Substitutions in a minibinder against a VapC family toxin

The target was a type II toxin-antitoxin system VapC family toxin from Acidobacteriaceae.

Target sequence: MILLDTHILIWLLIAPDNLSPKAKKAILASRKSGPLALSAISLWEIAWLVENKRIAIDVSVDSFVKKCASYVQVLPITQEIAVRSVQFPKSYPNDPRDRIIGATAIVEGTRLLTHDKLIAKSGLVPLAL

Starting binder sequence: NSMHVDTKEEAEAAMKALKKEIDELQDLFRKYEKGSPEAIAIDKRVAEIFDLFMEVFFQKLEL

The two are predicted to dock like this:
């Protein structure tokens, strides 16, 4: 099971050519052995992006978020995840969404699939590459 | 429903056609009142097309 960052899931649905060959291979391999995972904070972010017209899609927010959730196992923001998300050093990106997603990977023992070079170079979260 | 493709070229053509249908449906969606039966039907069809697009995309990755 791999944990997707928010934009990996959006690109998979809307712009799959934005995914690297390694990311596509990791998604394909993971999907054969179990569900893809997504943080609950990523559902909120998708809803916000659609509502604020930040991604090029015109559908109801409810319909799009429901469809996104149907492709993944949605992981809740537990007490342990919330605490770990505020304990990252300054070398990890400051964005609270990135910190919640990274903490989810650590606490749940899942590998995070991301294109973010700062997250990858941090050495602080398990990576799917 | 499901789609099957045998070559990368078939997969690309199918994905292009599915994307075109989504674009047309999104243009049509803007013309109807939110929550109308027509807008709901469009949302449902777009959701079905996402399933077909994903199915073809994963088939393409194996070709």
């Amino acid at each position: 099971m791999i944990l997707l960052d928010t934009h990996i899931l959006i690109w998979l649905l809307i712009a799959p050519d934005n995914l690297s060959p390694k990311a596509k291979k990791a998604i394909l391999a993971s999907r054969k052995s179990g569900p893809l995972a997504l943080s609950a904070i990523s559902l909120w972010e998708i809803a916000w992006l659609v509502e604020n017209k930040r991604i090029a899609i015109d559908v109801s927010v409810d319909s799009f978020v429901k469809k996104c959730a149907s492709y993944v196992q949605v992981l809740p923001i537990t007490q342990e995840i919330a605490v770990r998300s505020v304990q990252f050093p300054k070398s990890y990106p400051n964005d609270p969404r990135d910190r919640i997603i990274g903490a989810t990977a650590i606490v749940e023992g899942t590998r995070l699939l991301t294109h973010d070079k700062l997250i990858a170079k941090s050495g602080l979260v398990p990576l799917a590459l | 429903n499901s789609m099957h493709v045998d070559t990368k070229e078939e997969a690309e053509a199918a994905m292009k056609a599915l994307k075109k249908e989504i674009d047309e449906l999104q243009d049509l969606f803007r013309k109807y009142e939110k929550g109308s039966p027509e807008a709901i039907a469009i949302d449902k069809r777009v959701a079905e097309i996402f399933d077909l697009f994903m199915e073809v995309f994963f088939q393409k990755l194996e070709l």

All structures and binding outcomes here were computed by a prediction model, not measured.

The first step was D43S, in the binder's second helix. D43 lay against target S60 and S63 and hydrogen-bonded to the side chain and backbone of S60. As I read the prediction, D43S was a large loss for binding. The variant could not be placed reliably on the target, perhaps because serine was too short to keep those bonds. The starting design remained the running best.

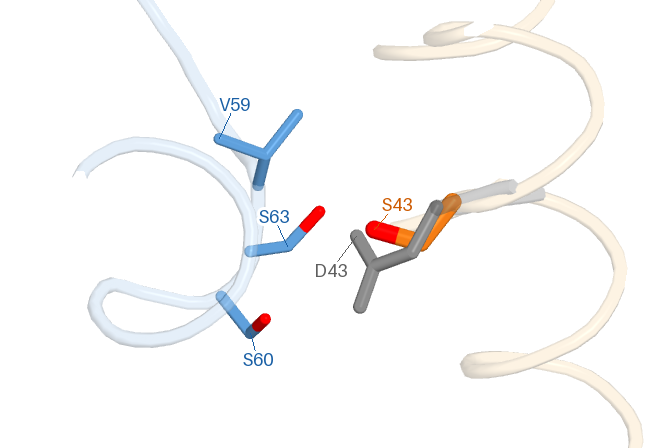
D43S laid onto the earlier design's pose near target V59, S60 and S63, with the old side chain gray, the new one orange and target residues blue. The close-ups each come from a single predicted structure, whose polar contacts are dashed; the text follows the consensus of the predictions, so the two can differ.

Next came F58L and E62Q, near the end of that helix. F58 rested on target L12, I27, L28 and R31, while E62 touched target L28 and formed a salt bridge with K32. With both substitutions, the complex was predicted to be far less stable. No dependable pose emerged, and neither was kept. A smaller hydrophobic side chain, the lost charge or both could have been responsible.

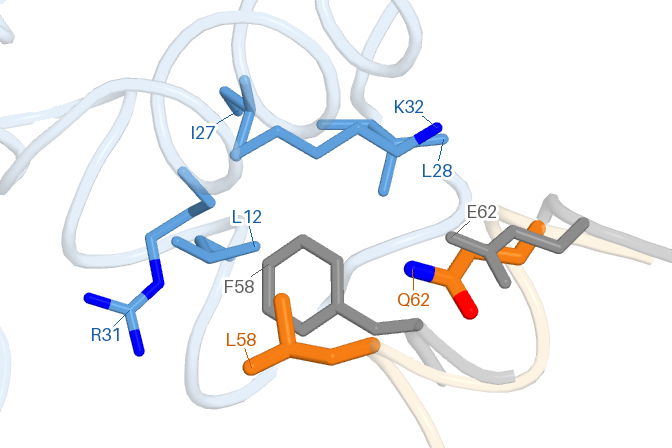
F58L and E62Q with target L12, I27, L28, R31 and K32.

R30H was then paired with D43H. R30, in the first helix, formed a salt bridge with target D58, and D43 bonded to target S60. The pair seemed to leave predicted affinity much lower and was dropped. The binder's placement was uncertain, but a mostly neutral histidine would plausibly stand in poorly for either charged residue.

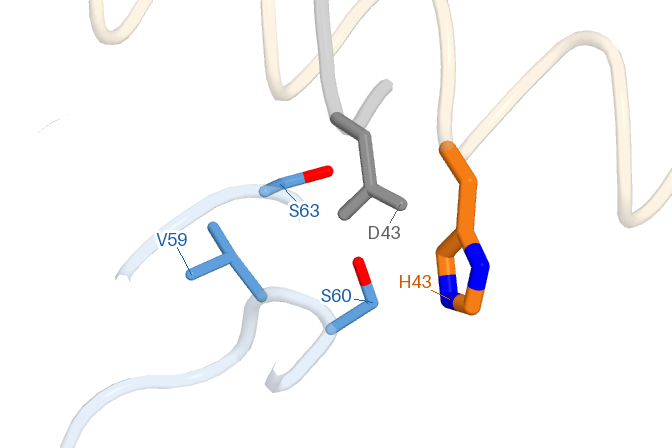
D43H beside target V59, S60 and S63.

Step four combined Q26Y and A47D. Q26, in the first helix, lay against target I57 and D58, while A47, in the second, grazed target K67. Introducing them left predicted binding about the same, so the running best stood. Y26 added contact with target V59 and D47 made a salt bridge with target K67, but binder F50 lost touch with target L13 and I57. The gains and losses may have cancelled.

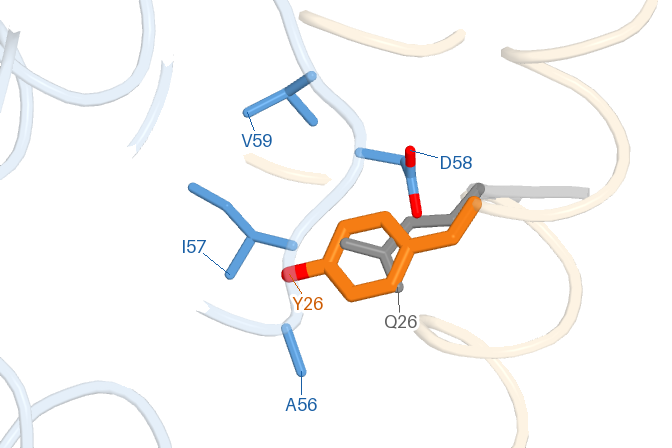
Q26Y with target A56, I57, D58 and V59.

F29Y and R30K changed neighbors in the first helix. F29 sat against target D58 and V59, and R30 paired with the charge of D58. What this variant did to predicted binding was improve it, and it became the running best. K30 preserved the salt bridge, while Y29 kept the ring's contacts and added a hydrogen bond to the backbone of target S60. Binder F50 lost contact with target I57. The new bond may have secured the target's loop, though neither substitution was tested alone.

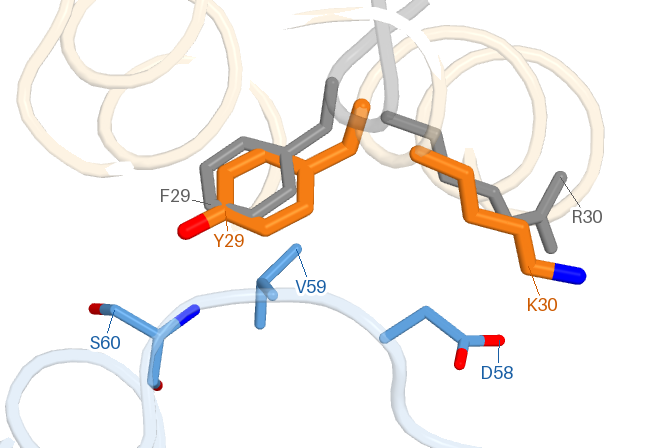
F29Y and R30K with target D58, V59 and S60.

A47P and F57Y followed, both in the second helix. A47 lightly brushed target S63 and K67, and F57 nestled against target L12, P16 and K24. To my eye, the prediction showed a heavy loss for binding, and the pair was discarded. There was no trustworthy pose to inspect. Proline could have distorted the helix, or the added hydroxyl could have suited the largely nonpolar patch poorly.

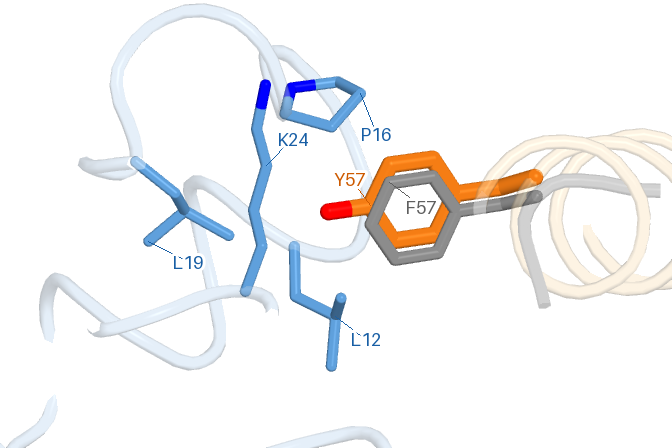
F57Y among target L12, P16, L19 and K24.

Step seven made V46D and F57S. V46, in the second helix, touched target V59, and F57 covered the patch around target P16. Once the binder acquired these, the modelled complex was much less stable, and they were set aside. The model settled on no clear arrangement, probably because hydrophobic contacts had been handed to small polar or charged side chains.

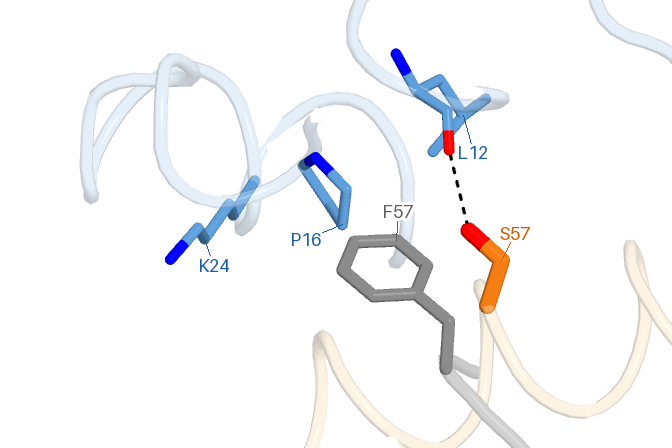
F57S with target L12, P16 and K24.

Q26S was tried by itself. In the running best, Q26 touched target I57 and D58 and hydrogen-bonded to the D58 backbone. It appeared that Q26S left predicted affinity higher, and it was carried forward. S26 kept that bond and added one to the side chain of target D58. Elsewhere, binder F50 regained target I57 and binder D43 settled against target S60, while binder F58 lost target L28. A short hydroxyl side chain may have let the loop fit more closely.

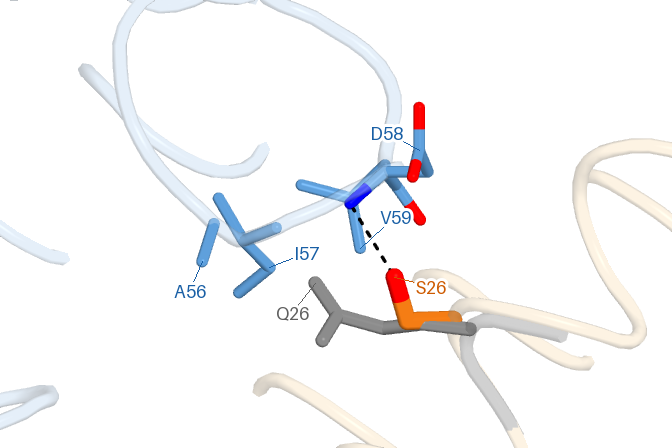
Q26S beside target A56, I57, D58 and V59.

S26Y and D43E then enlarged the residues bonded to target D58 and S60, respectively. Introducing them sharply lowered predicted binding, and neither was retained. No reliable complex was found. Tyrosine at 26 had been tolerated alongside A47D, which casts some suspicion on the longer glutamate, but that was in a different background.

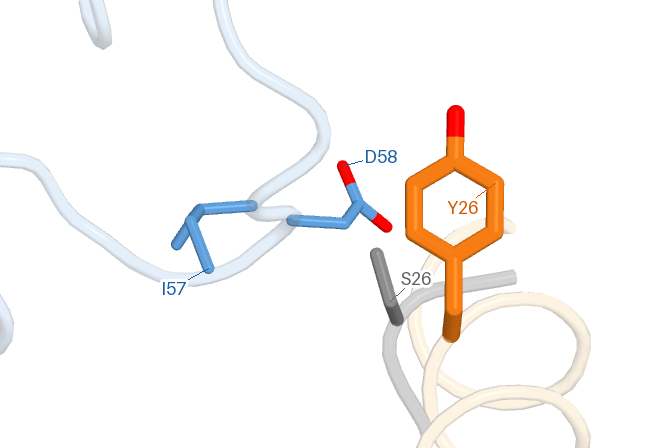
S26Y with target I57 and D58.

Step ten, D43N, swapped the aspartate bonded to target S60 for its neutral amide counterpart. Its effect on predicted binding, relative to the running best, was a steep reduction, so D43 stayed. N43 still touched target S60 and S63 but made no hydrogen bonds to them. Binder Y29 also lost its bond to target S60, and binder S26 its bond to the side chain of target D58. These polar contacts may have depended on one another.

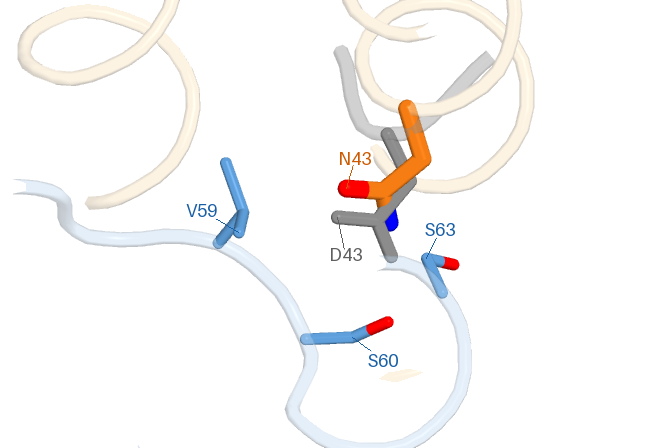
D43N near target V59, S60 and S63.

K34H came with F58W. K34, in a binder loop, had no consistent partner, while F58 leaned on target I27 and R31. The way I see it, this was a predicted loss for binding, and it was not kept. H34 just grazed target S60. W58 kept the old contacts and reached target L36, but binder F57 lost target K24. The bigger ring may have gained reach at its neighbor's expense.

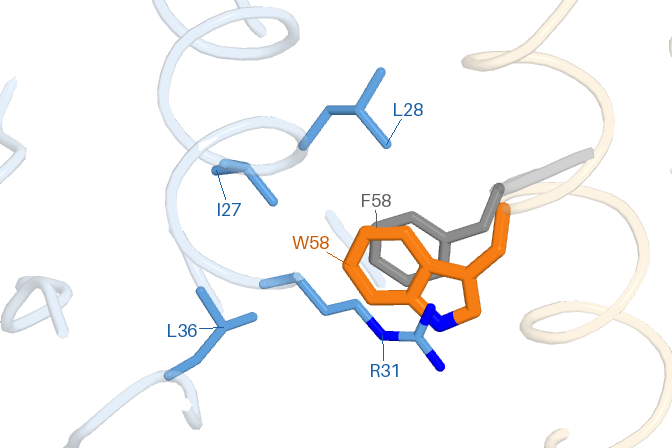
F58W with target I27, L28, R31 and L36.

The next step joined A47L to E62Q. A47 skimmed target K67, and E62 touched target L28. With this pair in place, the complex was expected to be far less stable, and the running best was unchanged. L47 pressed against target S63 and K67, Q62 still touched target L28, and binder I22 reached target I57. Binder D43 switched a hydrogen bond from target S60 to S63. Leucine may have crowded that site, although losing the glutamate's charge could also have mattered.

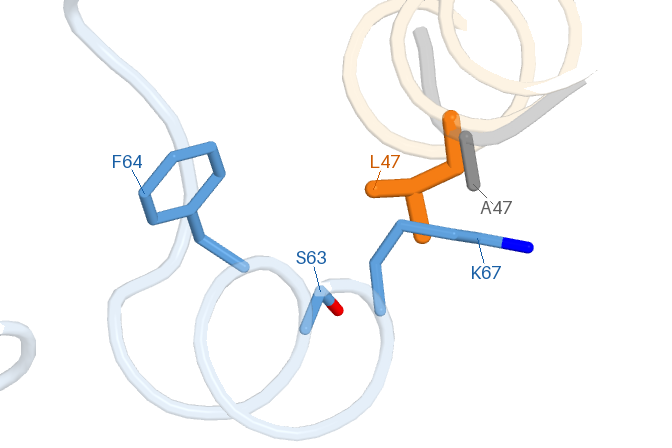
A47L beside target S63, F64 and K67.

Step thirteen combined D43N with F53R. D43 bonded to target S60, and F53, in the second helix, rested on target P16. Together they seemed to leave predicted affinity higher, and the variant became the running best. This time N43 bonded to the backbone of target S60, while R53 only brushed target L13, I14 and P16. Binder S26 gained target I57 and binder F58 regained target L28, though S26 and Y29 lost the same bonds as in step ten. Since D43N alone had fared badly, F53R made the difference in that setting, but its faint contacts did not explain why.

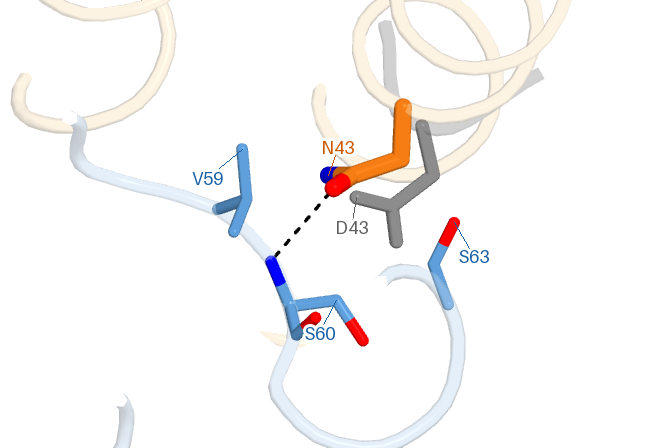
D43N with target V59, S60 and S63.

A47D and F58N were tested next. A47 scarcely met target K67, whereas F58 lay across target I27, L28 and R31. Bringing them in greatly lowered predicted binding, and both were dropped. D47 touched target K67 and bonded to S63; N58 touched target L28 and bonded to R31, but no longer reached I27. New hydrogen bonds apparently could not replace the aromatic ring's packing, although the effect of F58N was not isolated.

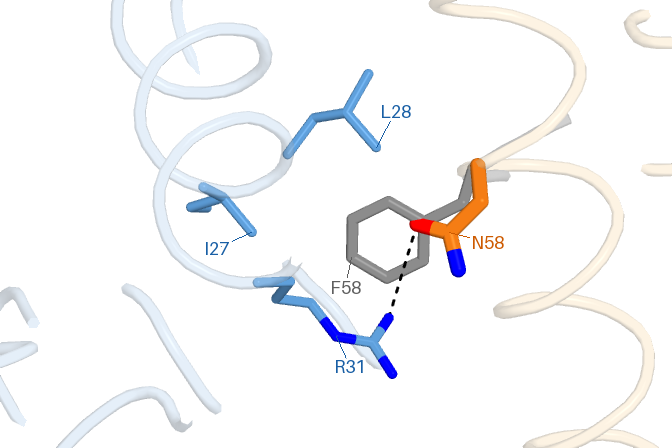
F58N near target I27, L28 and R31.

F50Y was paired with E62K. F50, midway along the second helix, sat among target L13, I14, I57, F64 and K67, with its backbone bonded to target Y71. E62 formed a salt bridge with target K32. What the pair did to computed binding was reduce it severely, so it was rejected. Y50 lost target I57, K62 lost the salt bridge, and binder S26 lost its hold on target I57 and D58. A hydroxyl in a hydrophobic pocket and a positive charge near target K32 were both plausible costs.

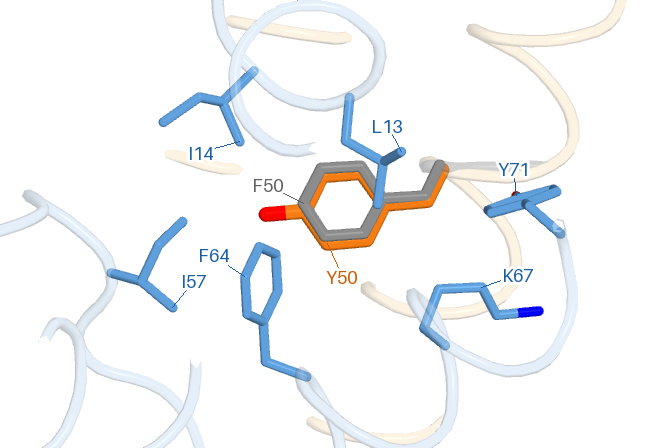
F50Y among target L13, I14, I57, F64, K67 and Y71.

F50G, on its own, removed the side chain from that same pocket around target L13 and F64. I read the result as a major predicted loss for binding, and F50 stayed. The binder no longer had a well-defined position. Glycine probably left the pocket empty, and its flexibility may also have weakened the helix.

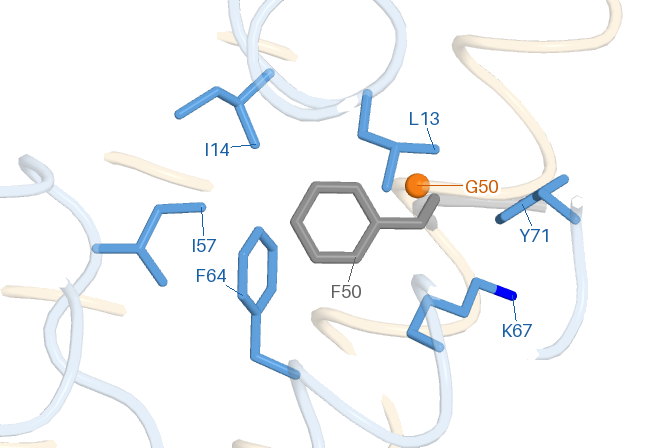
F50G with target L13, I14, I57, F64, K67 and Y71.

Step seventeen made F50W and D51A. Beside the pocket that F50 occupied, D51 formed a salt bridge with target K67 and hydrogen bonds with target Y71. Given these substitutions, the complex was predicted to be much less stable, and neither went forward. No convincing pose was obtained. Tryptophan may have been too bulky, and alanine could not have supplied the aspartate's side-chain bonds.

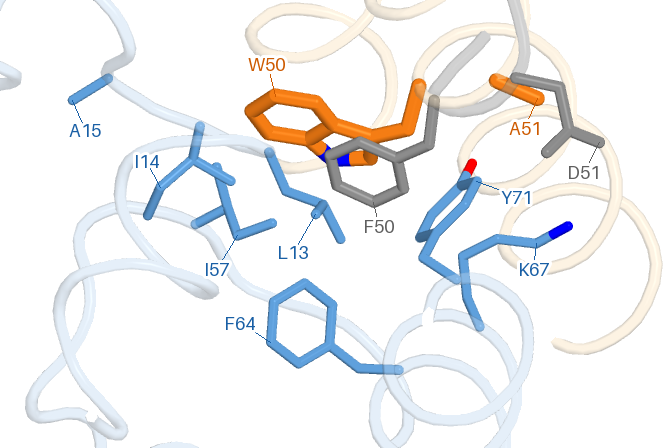
F50W and D51A laid onto the earlier design's pose, with target residues including L13, F64, K67 and Y71.

R53K and F57P came next. R53 lay at the edge of target L13, I14 and P16, while F57 contacted target L12, P16 and K24. They appeared to leave modelled affinity far lower and were discarded. The variant could not be docked with any certainty. Proline seemed the likelier cause, since it removes both the ring and a backbone hydrogen bond donor that helices rely on.

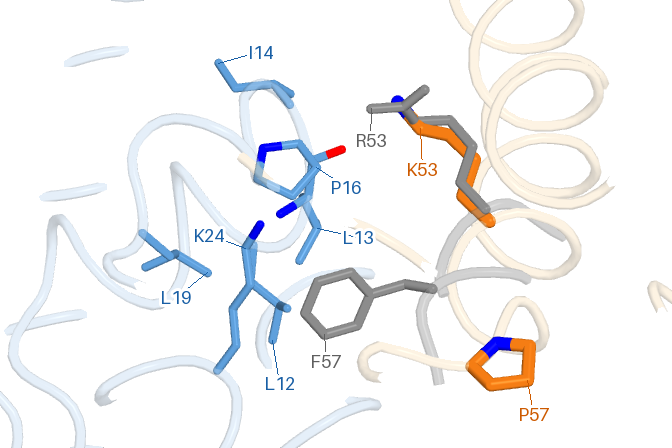
R53K and F57P laid onto the earlier design's pose near target L12, L13, I14, P16, L19 and K24.

S26I was combined with F57V. S26 touched target I57 and bonded to the backbone of target D58, and F57 spanned target L12, P16 and K24. Introducing the pair lowered predicted binding by a wide margin, so the running best held. I26 kept only target I57, and V57 only target P16. Binder R53 gained contact and a backbone hydrogen bond with target I14, and binder F58 reached target L12, but the salt bridges to target D58 and K32 disappeared. Losing the hydroxyl and the ring may have loosened both ends of the interface.

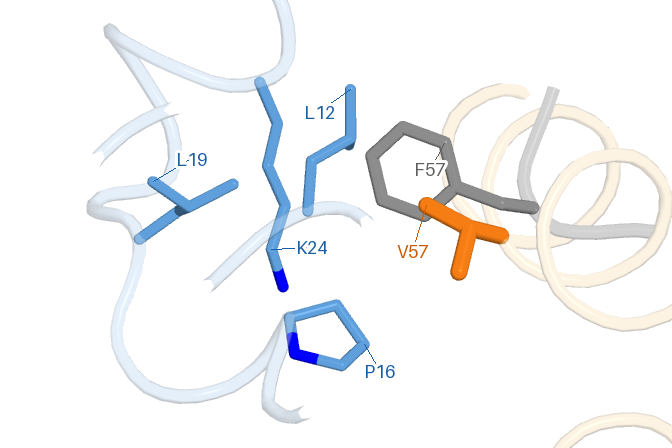
F57V with target L12, P16, L19 and K24.

The best design overall came from step thirteen and carried Q26S, F29Y, R30K, D43N and F53R. It was predicted to bind far better than the start, with a confidently modelled interface.

Final binder sequence: NSMHVDTKEEAEAAMKALKKEIDELSDLYKKYEKGSPEAIAINKRVAEIFDLRMEVFFQKLEL

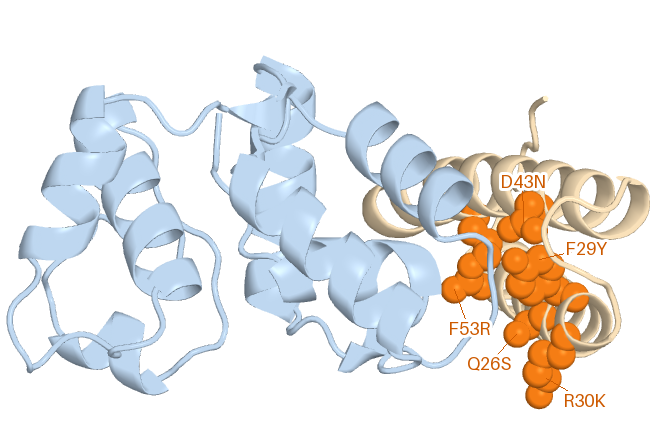
The whole final complex, with the target pale blue, the binder pale orange and the side chains that differ from the start as orange spheres.

Against this target, the predictions favored a hydrophobic face along the binder's second helix. F50 filled the pocket around target L13, I14, I57 and F64, and M54 met target L12, L13 and Y71. Further along, binder F57, F58 and L61 covered the surface running from target P16 to L28 and R31. Phenylalanine was preferred at 50, 57 and 58: every variant that replaced one fared worse, although only F50G was tested alone. The best design also kept acidic residues at 51 and 62, opposite target K67 and K32.

At the target's I57 to S60 loop, the predictions favored well-placed polar groups on the binder: serine at 26, tyrosine at 29 together with lysine at 30, and a residue at 43 that bonded to the backbone of target S60. Aspartate served there, and asparagine did so only alongside R53. They disfavored variants with serine, histidine or glutamate at 43, proline in the second helix, or polar residues in place of the main hydrophobic contacts, even when those brought new hydrogen bonds.